# Designing a minibinder for a DUF429 domain-containing protein from Nanoarchaeota

Target: MDNILGLDLSAKEKNKTGYFYIKDNVNYGILHKDKDIINLIKEVGFKFVFIDAPVSYEYPYRIEERLLYKEGFKPLPLSIKSMKALYERTNYIMGQLKDIKFIETFPRAVEKILKLKYEYFDHIFRYKDIYDAYLAFLSGLFYINNKYKKYGELVLPKLDP

Starting binder: MELPKPSKALLKLAKENPKRFREMWDAFIKAKSIDEAREVKRTYPGLEGLSEAEVMDLAVNVINAQIYRQRGESAEAFRRFLRRRQ

Predicted starting complex, target first:
């Protein structure tokens, strides 16, 4: 699991981006700039980045949003300006990195599946952005253990046989 | 969606055999593949009554325990977390 980064990307550098990974110890925090996010990934050396951001673009929404909607979740469509901006930022970051698999996940679904809540961690993480990055990391844990389901290219944990 | 109930097994293992719990934890942290994760389950026979879903939920709680410990939370605070997660 030491090759997995959980990332909760925001649309703009002025806003918080949460990160979470385990390498000897639990490591988490907030970043803002694209350069700092890219440098974290390069310097720590991840194989997988599980990200709360669209890794593809389709107007007005993708199969991922449609399938999550069928599951009772309400993802924002890419027709929304901020979601398009979030995709553009994600695409730029991915383009600056080689040999790294970016996998989309959805923390609101992960927390429901795993029965986790931010309030279990708010005295530890301080920011929901970090908690959401932890949920993205947990999707990565389930992925490397072959305990996942795809919704388009979006990955969620699977706990049933 | 119903989740497995591994919190009792985690709590029982941690209370009754802390050394074996730490050995299991170290093995889970080091696991980089499905085959390595299956080896951890096979190596710790106290877990053989758990489904793969229950082993995965146990792994989540082992990570949660590390988050709490690294922050300096008490064993009681972690036990309260386990009860709330149910």
């Amino acid at each position: 699991m030491d090759n997995i980064l959980g990332l909760d990307l925001s649309a703009k550098e002025k806003n918080k981006t949460g990160y979470f990974y385990i390498k000897d110890n639990v490591n988490y925090g907030i970043l803002h700039k694209d350069k700092d996010i890219i440098n974290l990934i390069k310097e720590v050396g991840f194989k997988f980045v599980f990200i709360d951001a669209p890794v593809s673009y389709e107007y007005p929404y993708r199969i991922e949003e449609r399938l999550l909607y069928k599951e009772g979740f309400k993802p924002l469509p890419l027709s929304i300006k901020s979601m398009k901006a979030l995709y553009e930022r994600t695409n730029y970051i991915m383009g600056q990195l080689k040999d790294i698999k970016f996998i989309e996940t959805f923390p609101r679904a992960v927390e429901k599946i795993l029965k986790l809540k931010y309030e279990y961690f708010d005295h530890i993480f301080r920011y929901k952005d970090i908690y959401d990055a932890y949920l993205a990391f947990l999707s990565g844990l389930f992925y490397i253990n072959n305990k996942y389901k795809k919704y388009g290219e979006l990955v969620l944990p699977k706990l049933d046989p | 969606m119903e989740l497995p109930k591994p919190s009792k097994a985690l709590l029982k293992l941690a209370k009754e055999n802390p050394k074996r719990f730490r050995e299991m934890w170290d093995a889970f942290i080091k696991a980089k593949s499905i085959d390595e994760a299956r080896e951890v389950k096979r190596t710790y026979p106290g877990l053989e009554g758990l489904s793969e879903a229950e082993v995965m939920d146990l792994a989540v709680n082992v990570i949660n325990a590390q988050i709490y410990r690294q922050r300096g939370e008490s064993a009681e605070a972690f036990r309260r977390f386990l009860r709330r997660r149910q």

Every structure and binding effect we discuss here was computed, and none was measured.

## 1. P4Q, E52I and R84F

With P4Q, E52I and R84F on the binder, predicted binding fell far below that of the parent, our best design so far. In the opening loop, Q4 let go of target L159. On helix 4, I52 still touched target K147 but lacked the charge for a salt bridge. On helix 5, F84 stayed against target Y120, without arginine's bridge to E119 or the backbone hydrogen bond. These losses may have added up, though we could not separate them.

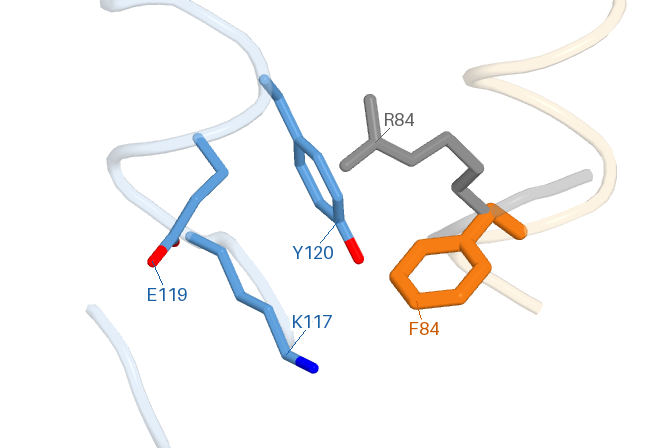
R84F beside target E119 and Y120, with the old side chain gray, the new one orange and target residues blue. Only one of the repeated predictions is pictured each time, with dashes for its possible hydrogen bonds; the text follows the consensus of the predictions, so the two can differ.

## 2. P4L and M56W

P4L and M56W had essentially no effect on predicted binding. L4 kept target L159, reached L114 and made a backbone hydrogen bond with I113. On helix 4, the larger W56 traded target L141 for L159, while binder L3 lost L114 and L159. Gains and losses seemed to cancel, and we kept the parent.

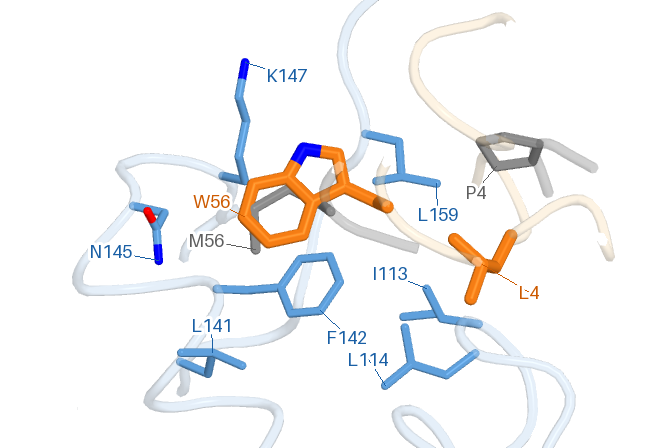
M56W and P4L with target I113, L114, L141, F142 and L159.

## 3. F28Y, I34A and I67R

After F28Y, I34A and I67R, the binder likely bound much more loosely, and it could not be placed reliably. Binder F28 had only grazed target M1, and I34 had rested on N145. But I67, on helix 4, had nestled among target F20, V26, F121, I124, F125 and Y134. A charge in that oily pocket was the natural suspect.

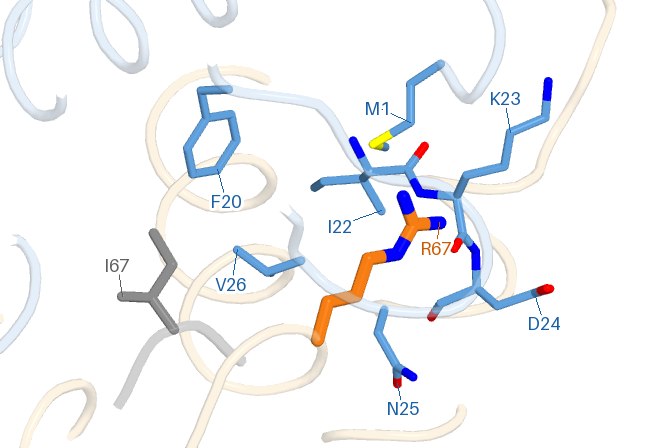
I67R, laid onto the parent's pose, near target F20, I22 and V26.

## 4. I34Y, V60I and Q70V

With I34Y, V60I and Q70V in place, modelled binding was far weaker than the parent's, with no dependable pose. Larger side chains may have crowded target N145 at position 34, or L138 and F142 at position 60. Valine also could not supply the side-chain chemistry of Q70, which had hydrogen-bonded to the backbone of target V26.

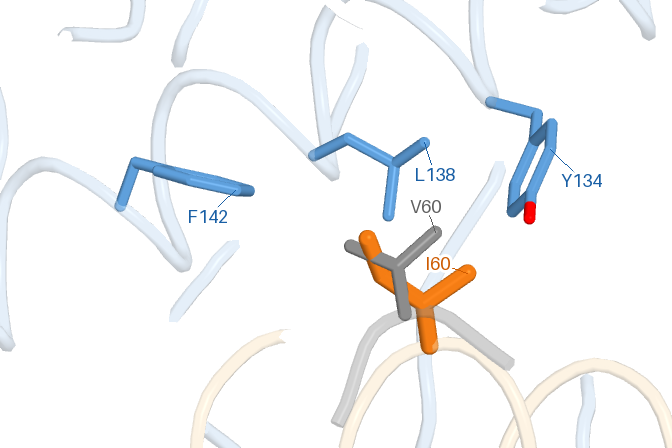
V60I with target Y134, L138 and F142.

## 5. E52Q, N64V and Y68I

Next came E52Q, N64V and Y68I, all on helix 4. Predicted affinity was sharply lowered, and the pose became uncertain. In the parent, E52 paired with target K147, N64 hydrogen-bonded to Y134, and Y68 bonded to the Y120 backbone while lying against F121, H123 and I124. Removing a charge and both polar partners together was probably too much.

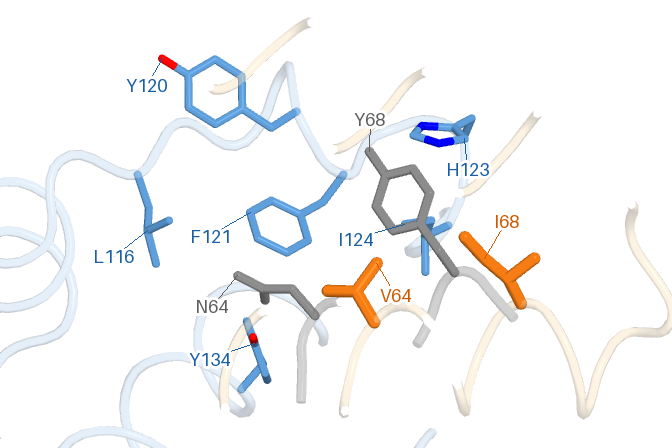
Y68I and N64V with target Y120, F121, H123, I124 and Y134.

## 6. L3I, M56I and R84V

Against the parent, L3I, M56I and R84V greatly lowered computed affinity. I3 held target L159 but lost L114 and K115. I56 gave up target L141 and N145, and V84 touched Y120 without arginine's polar bonds. These side chains all branch close to the backbone, which may have limited their reach.

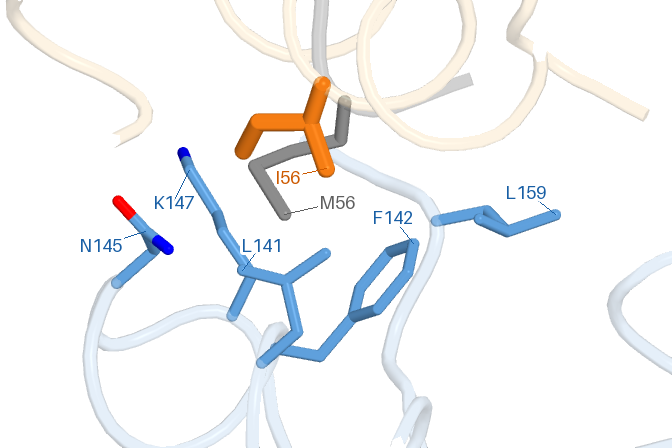
M56I with target L141, F142, N145 and K147.

## 7. I29V, I67S and R84K

I29V, I67S and R84K sent predicted binding steeply down, leaving no trustworthy pose. Binder I29 had merely brushed target M1 and I22, and lysine preserved the charge at 84. Suspicion therefore fell on serine, small and polar, in the hydrophobic pocket that I67 had filled.

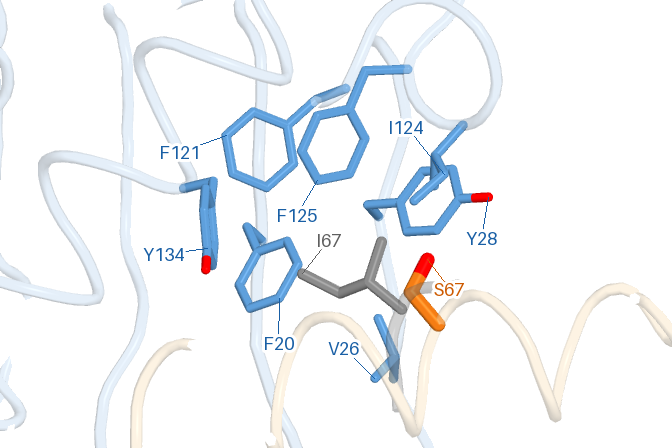
I67S amid target F20, V26, F121, I124, F125 and Y134.

## 8. I67F and Q70R

I67F and Q70R severely weakened predicted binding, and the placement was again unreliable. Phenylalanine is hydrophobic, but its rigid ring may not have fitted among the target's own rings. Arginine could equally have disturbed Q70's bond to the target V26 backbone.

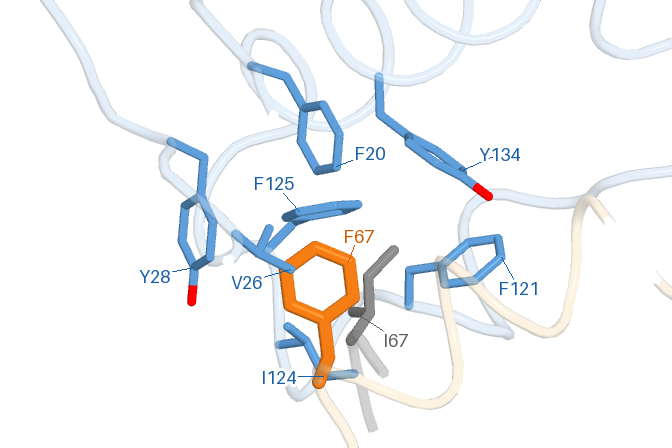
I67F amid target F20, V26, F121, I124, F125 and Y134.

## 9. I63R and R71Q

After I63R and R71Q on helix 4, the binder was expected to hold far less tightly, and no convincing pose emerged. I63 had lain against target M1, I22 and Y134, a largely nonpolar surface that would seem to suit a charge poorly. R71 had touched only target I124.

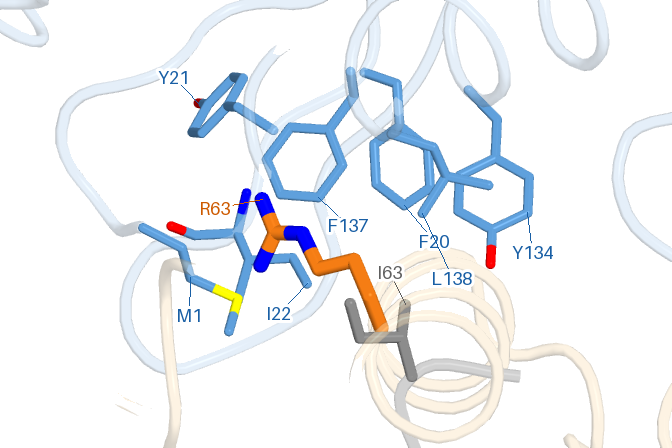
I63R, laid onto the parent's pose, near target M1, I22 and Y134.

## 10. M56N, R84A and R85K

With M56N, R84A and R85K, computed binding was much weaker than the parent's. Short, polar N56 retained only target F142. A84 kept just its backbone bond to target Y120, and K85 lost the hydrogen bond to the L114 backbone. The binder apparently loosened its grip on both helices 4 and 5.

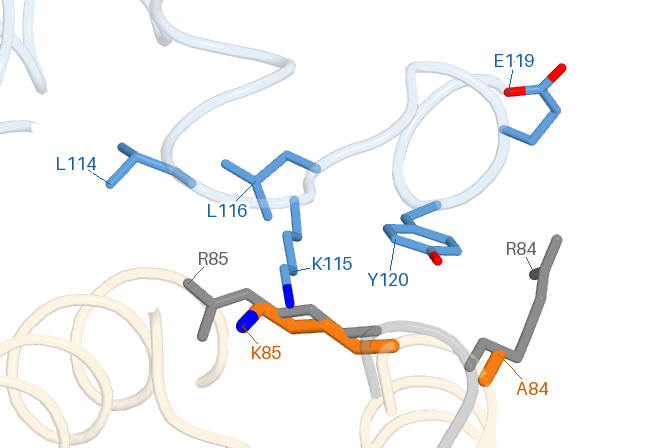
R85K and R84A with target L114, L116, E119 and Y120.

## 11. N64S and R71A

Consider N64S and R71A. Predicted affinity was raised, and this mutant became the parent. Serine kept asparagine's contact with target F121 and its hydrogen bond to Y134, and alanine still touched I124. Elsewhere, binder V60 gained target L116 and binder E73 gained I124, although L3 lost L114 and L159. Smaller side chains perhaps let helix 4 settle more snugly, but neither swap was tested alone.

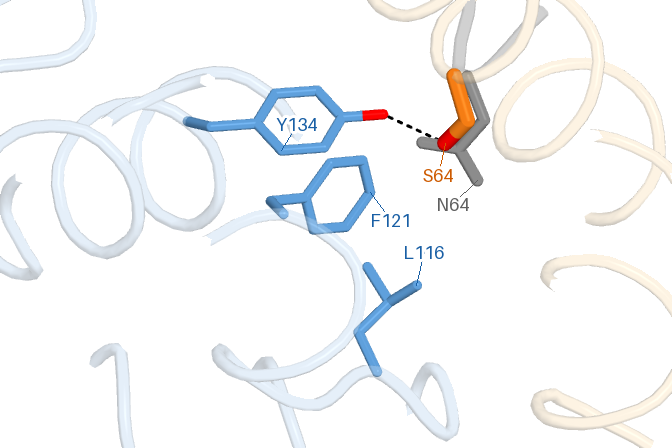
N64S with target L116, F121 and Y134.

## 12. V60Y and E73M

Relative to the new parent, V60Y and E73M cut modelled affinity drastically, and the binder docked differently. Position 60 left target L116, L138 and F142 for F121 and I124. Loop position 73 moved from target H123 and I124 to M1 and L141. Tyrosine was plausibly too large for valine's seat.

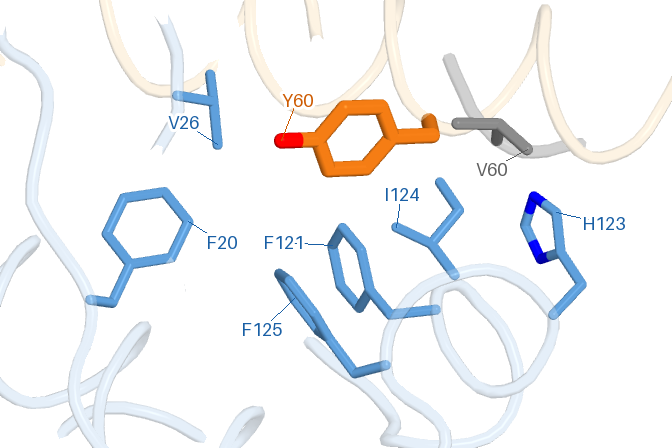
V60Y, with the old binder laid onto the new pose, near target F121 and I124.

## 13. A53P and Q66I

A53P and Q66I on the binder took predicted binding a long way down and changed the pose. A53 had skimmed target L159 and D160, and Q66 had touched V26; neither replacement held a lasting contact. Proline lacks a backbone hydrogen-bond donor and may have distorted helix 4.

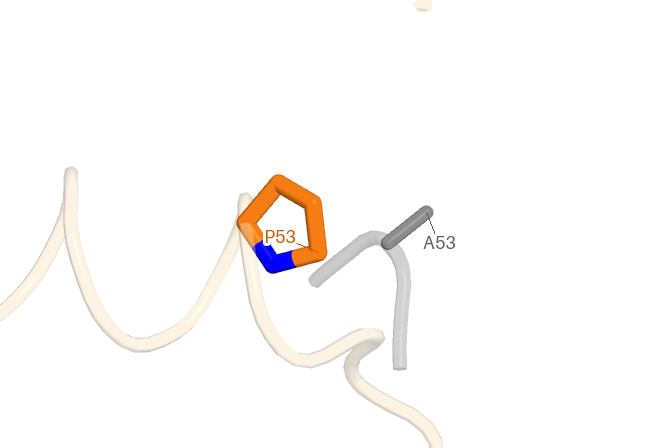
A53P, with the old binder laid onto the new pose and no target residue near enough to draw.

## 14. W25F, A37M and G49D

W25F, A37M and G49D greatly improved predicted binding, and we carried them all forward. None of the old residues had touched the target consistently. Now F25, on helix 2, met target I22, while M37, on helix 3, grazed N145; loop residue D49 made no steady contact. Binder R22 gained hydrogen bonds to target N25 and the D24 backbone, and binder I29 reached D24.

The smaller ring may have helped helix 2 engage, though no swap could take sole credit. Notice that R84 lost its salt bridge to target E119, so that bridge appeared dispensable.

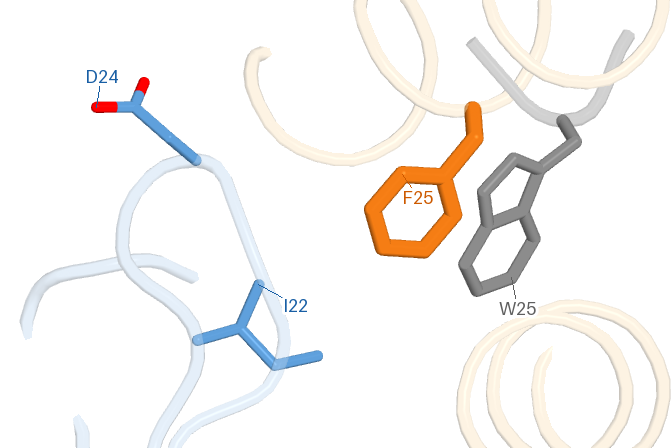
W25F with target I22 and D24.

## 15. R22T, V60A and R84E

After R22T, V60A and R84E, the binder likely bound far more loosely than its new parent, and its pose shifted. T22 lost the bonds to target D24 and N25. A60 left target L116, L138 and F142 and only brushed Y134. E84 kept its contacts with target Y120, which pointed toward the other swaps.

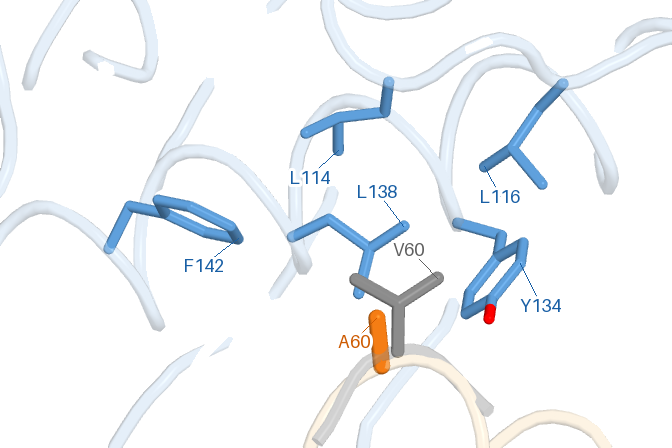
V60A with target L116, Y134, L138 and F142.

## 16. K15D, Q70N and E73M

With K15D, Q70N and E73M in place, predicted binding was weaker than the parent's. Position 15, on helix 1, had no steady target contact either way. The shorter N70 lost target N25 and the bond to the V26 backbone, and M73 touched H123 without hydrogen-bonding to it. Binder R22 lost its bonds too, so thinner polar contact was a plausible cause.

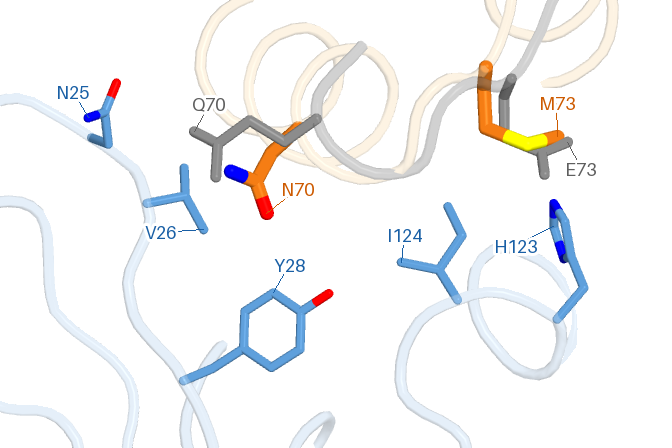
Q70N and E73M with target N25, V26, H123 and I124.

## 17. F28Y, E52Y and I63Y

Now take F28Y, E52Y and I63Y. Computed affinity was lowered substantially. Binder Y28 left target M1, and Y52 touched K147 without a salt bridge. Y63 kept target I22 and Y134 and added L141, yet binder R22 lost its hydrogen bonds. The extra bulk may have nudged helix 2 aside.

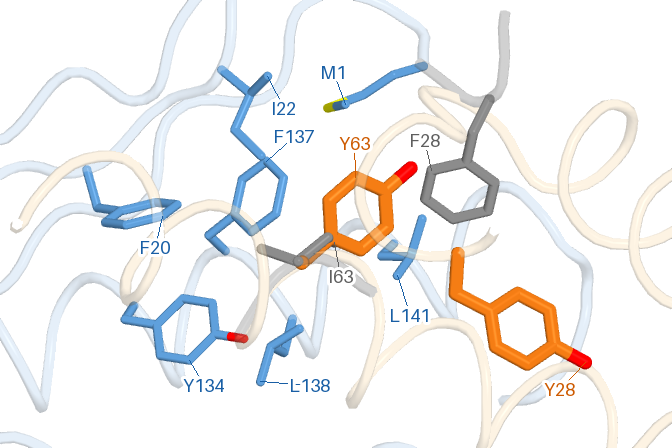
I63Y and F28Y with target M1, I22, Y134 and L141.

## 18. Q70V and E73N

With the parent as baseline, Q70V and E73N lowered predicted affinity. V70 lost target N25 and the backbone bond, barely reaching V26. N73 kept a hydrogen bond to target H123 but no longer lay against H123 and I124, and R22's bonds disappeared again. Both positions seemed to benefit from polar side chains of the original length.

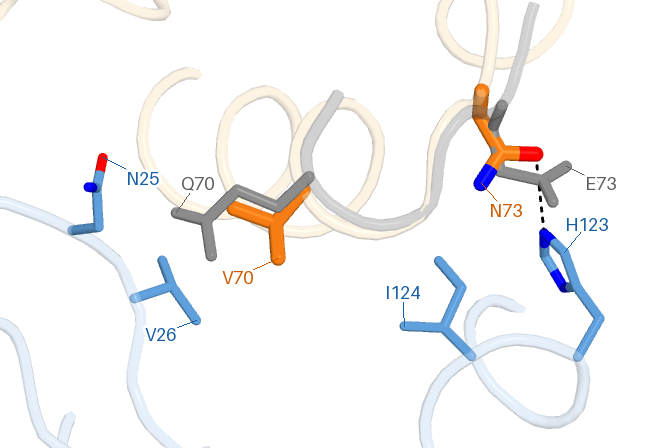
E73N and Q70V with target N25, V26, H123 and I124.

## What this target wants

The best design was mutant 14, carrying W25F, A37M, G49D, N64S and R71A. It was predicted to bind far better than the start, with a confidently modelled interface.

Final binder: MELPKPSKALLKLAKENPKRFREMFDAFIKAKSIDEMREVKRTYPGLEDLSEAEVMDLAVNVISAQIYRQAGESAEAFRRFLRRRQ

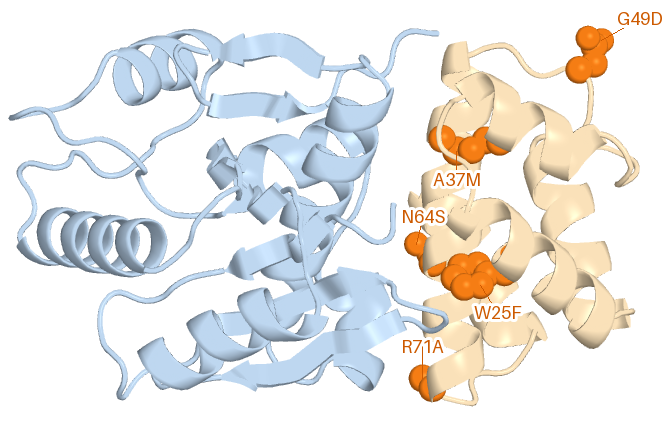
The final complex, with the target pale blue, the binder pale orange and changed side chains as orange spheres.

Because swaps always came in groups, preferences at single positions remain inferences. The predictions favor a hydrophobic face on helix 4: I67 in the target pocket around F20, F121 and Y134, I63 against I22, V60 against L116, L138 and F142, and methionine, or possibly tryptophan, at 56. Small residues suited 64 and 71, with S64 still bonding to target Y134.

Around that core, they favor precise polar partners: binder Y68 for the target Y120 backbone, Q70 for the V26 backbone, E73 for H123 and E52 for K147. Helix 2 contributed nonpolar F25, F28 and I29 near target M1 and I22, with R22 bonding to D24 and N25. Helix 5 laid F81, R84 and R85 along the target stretch from L114 to F121.

The predictions argue against charge at 63 or 67, resizing 60 or 67, proline in helix 4, and replacing the polar side chains that hold the rim.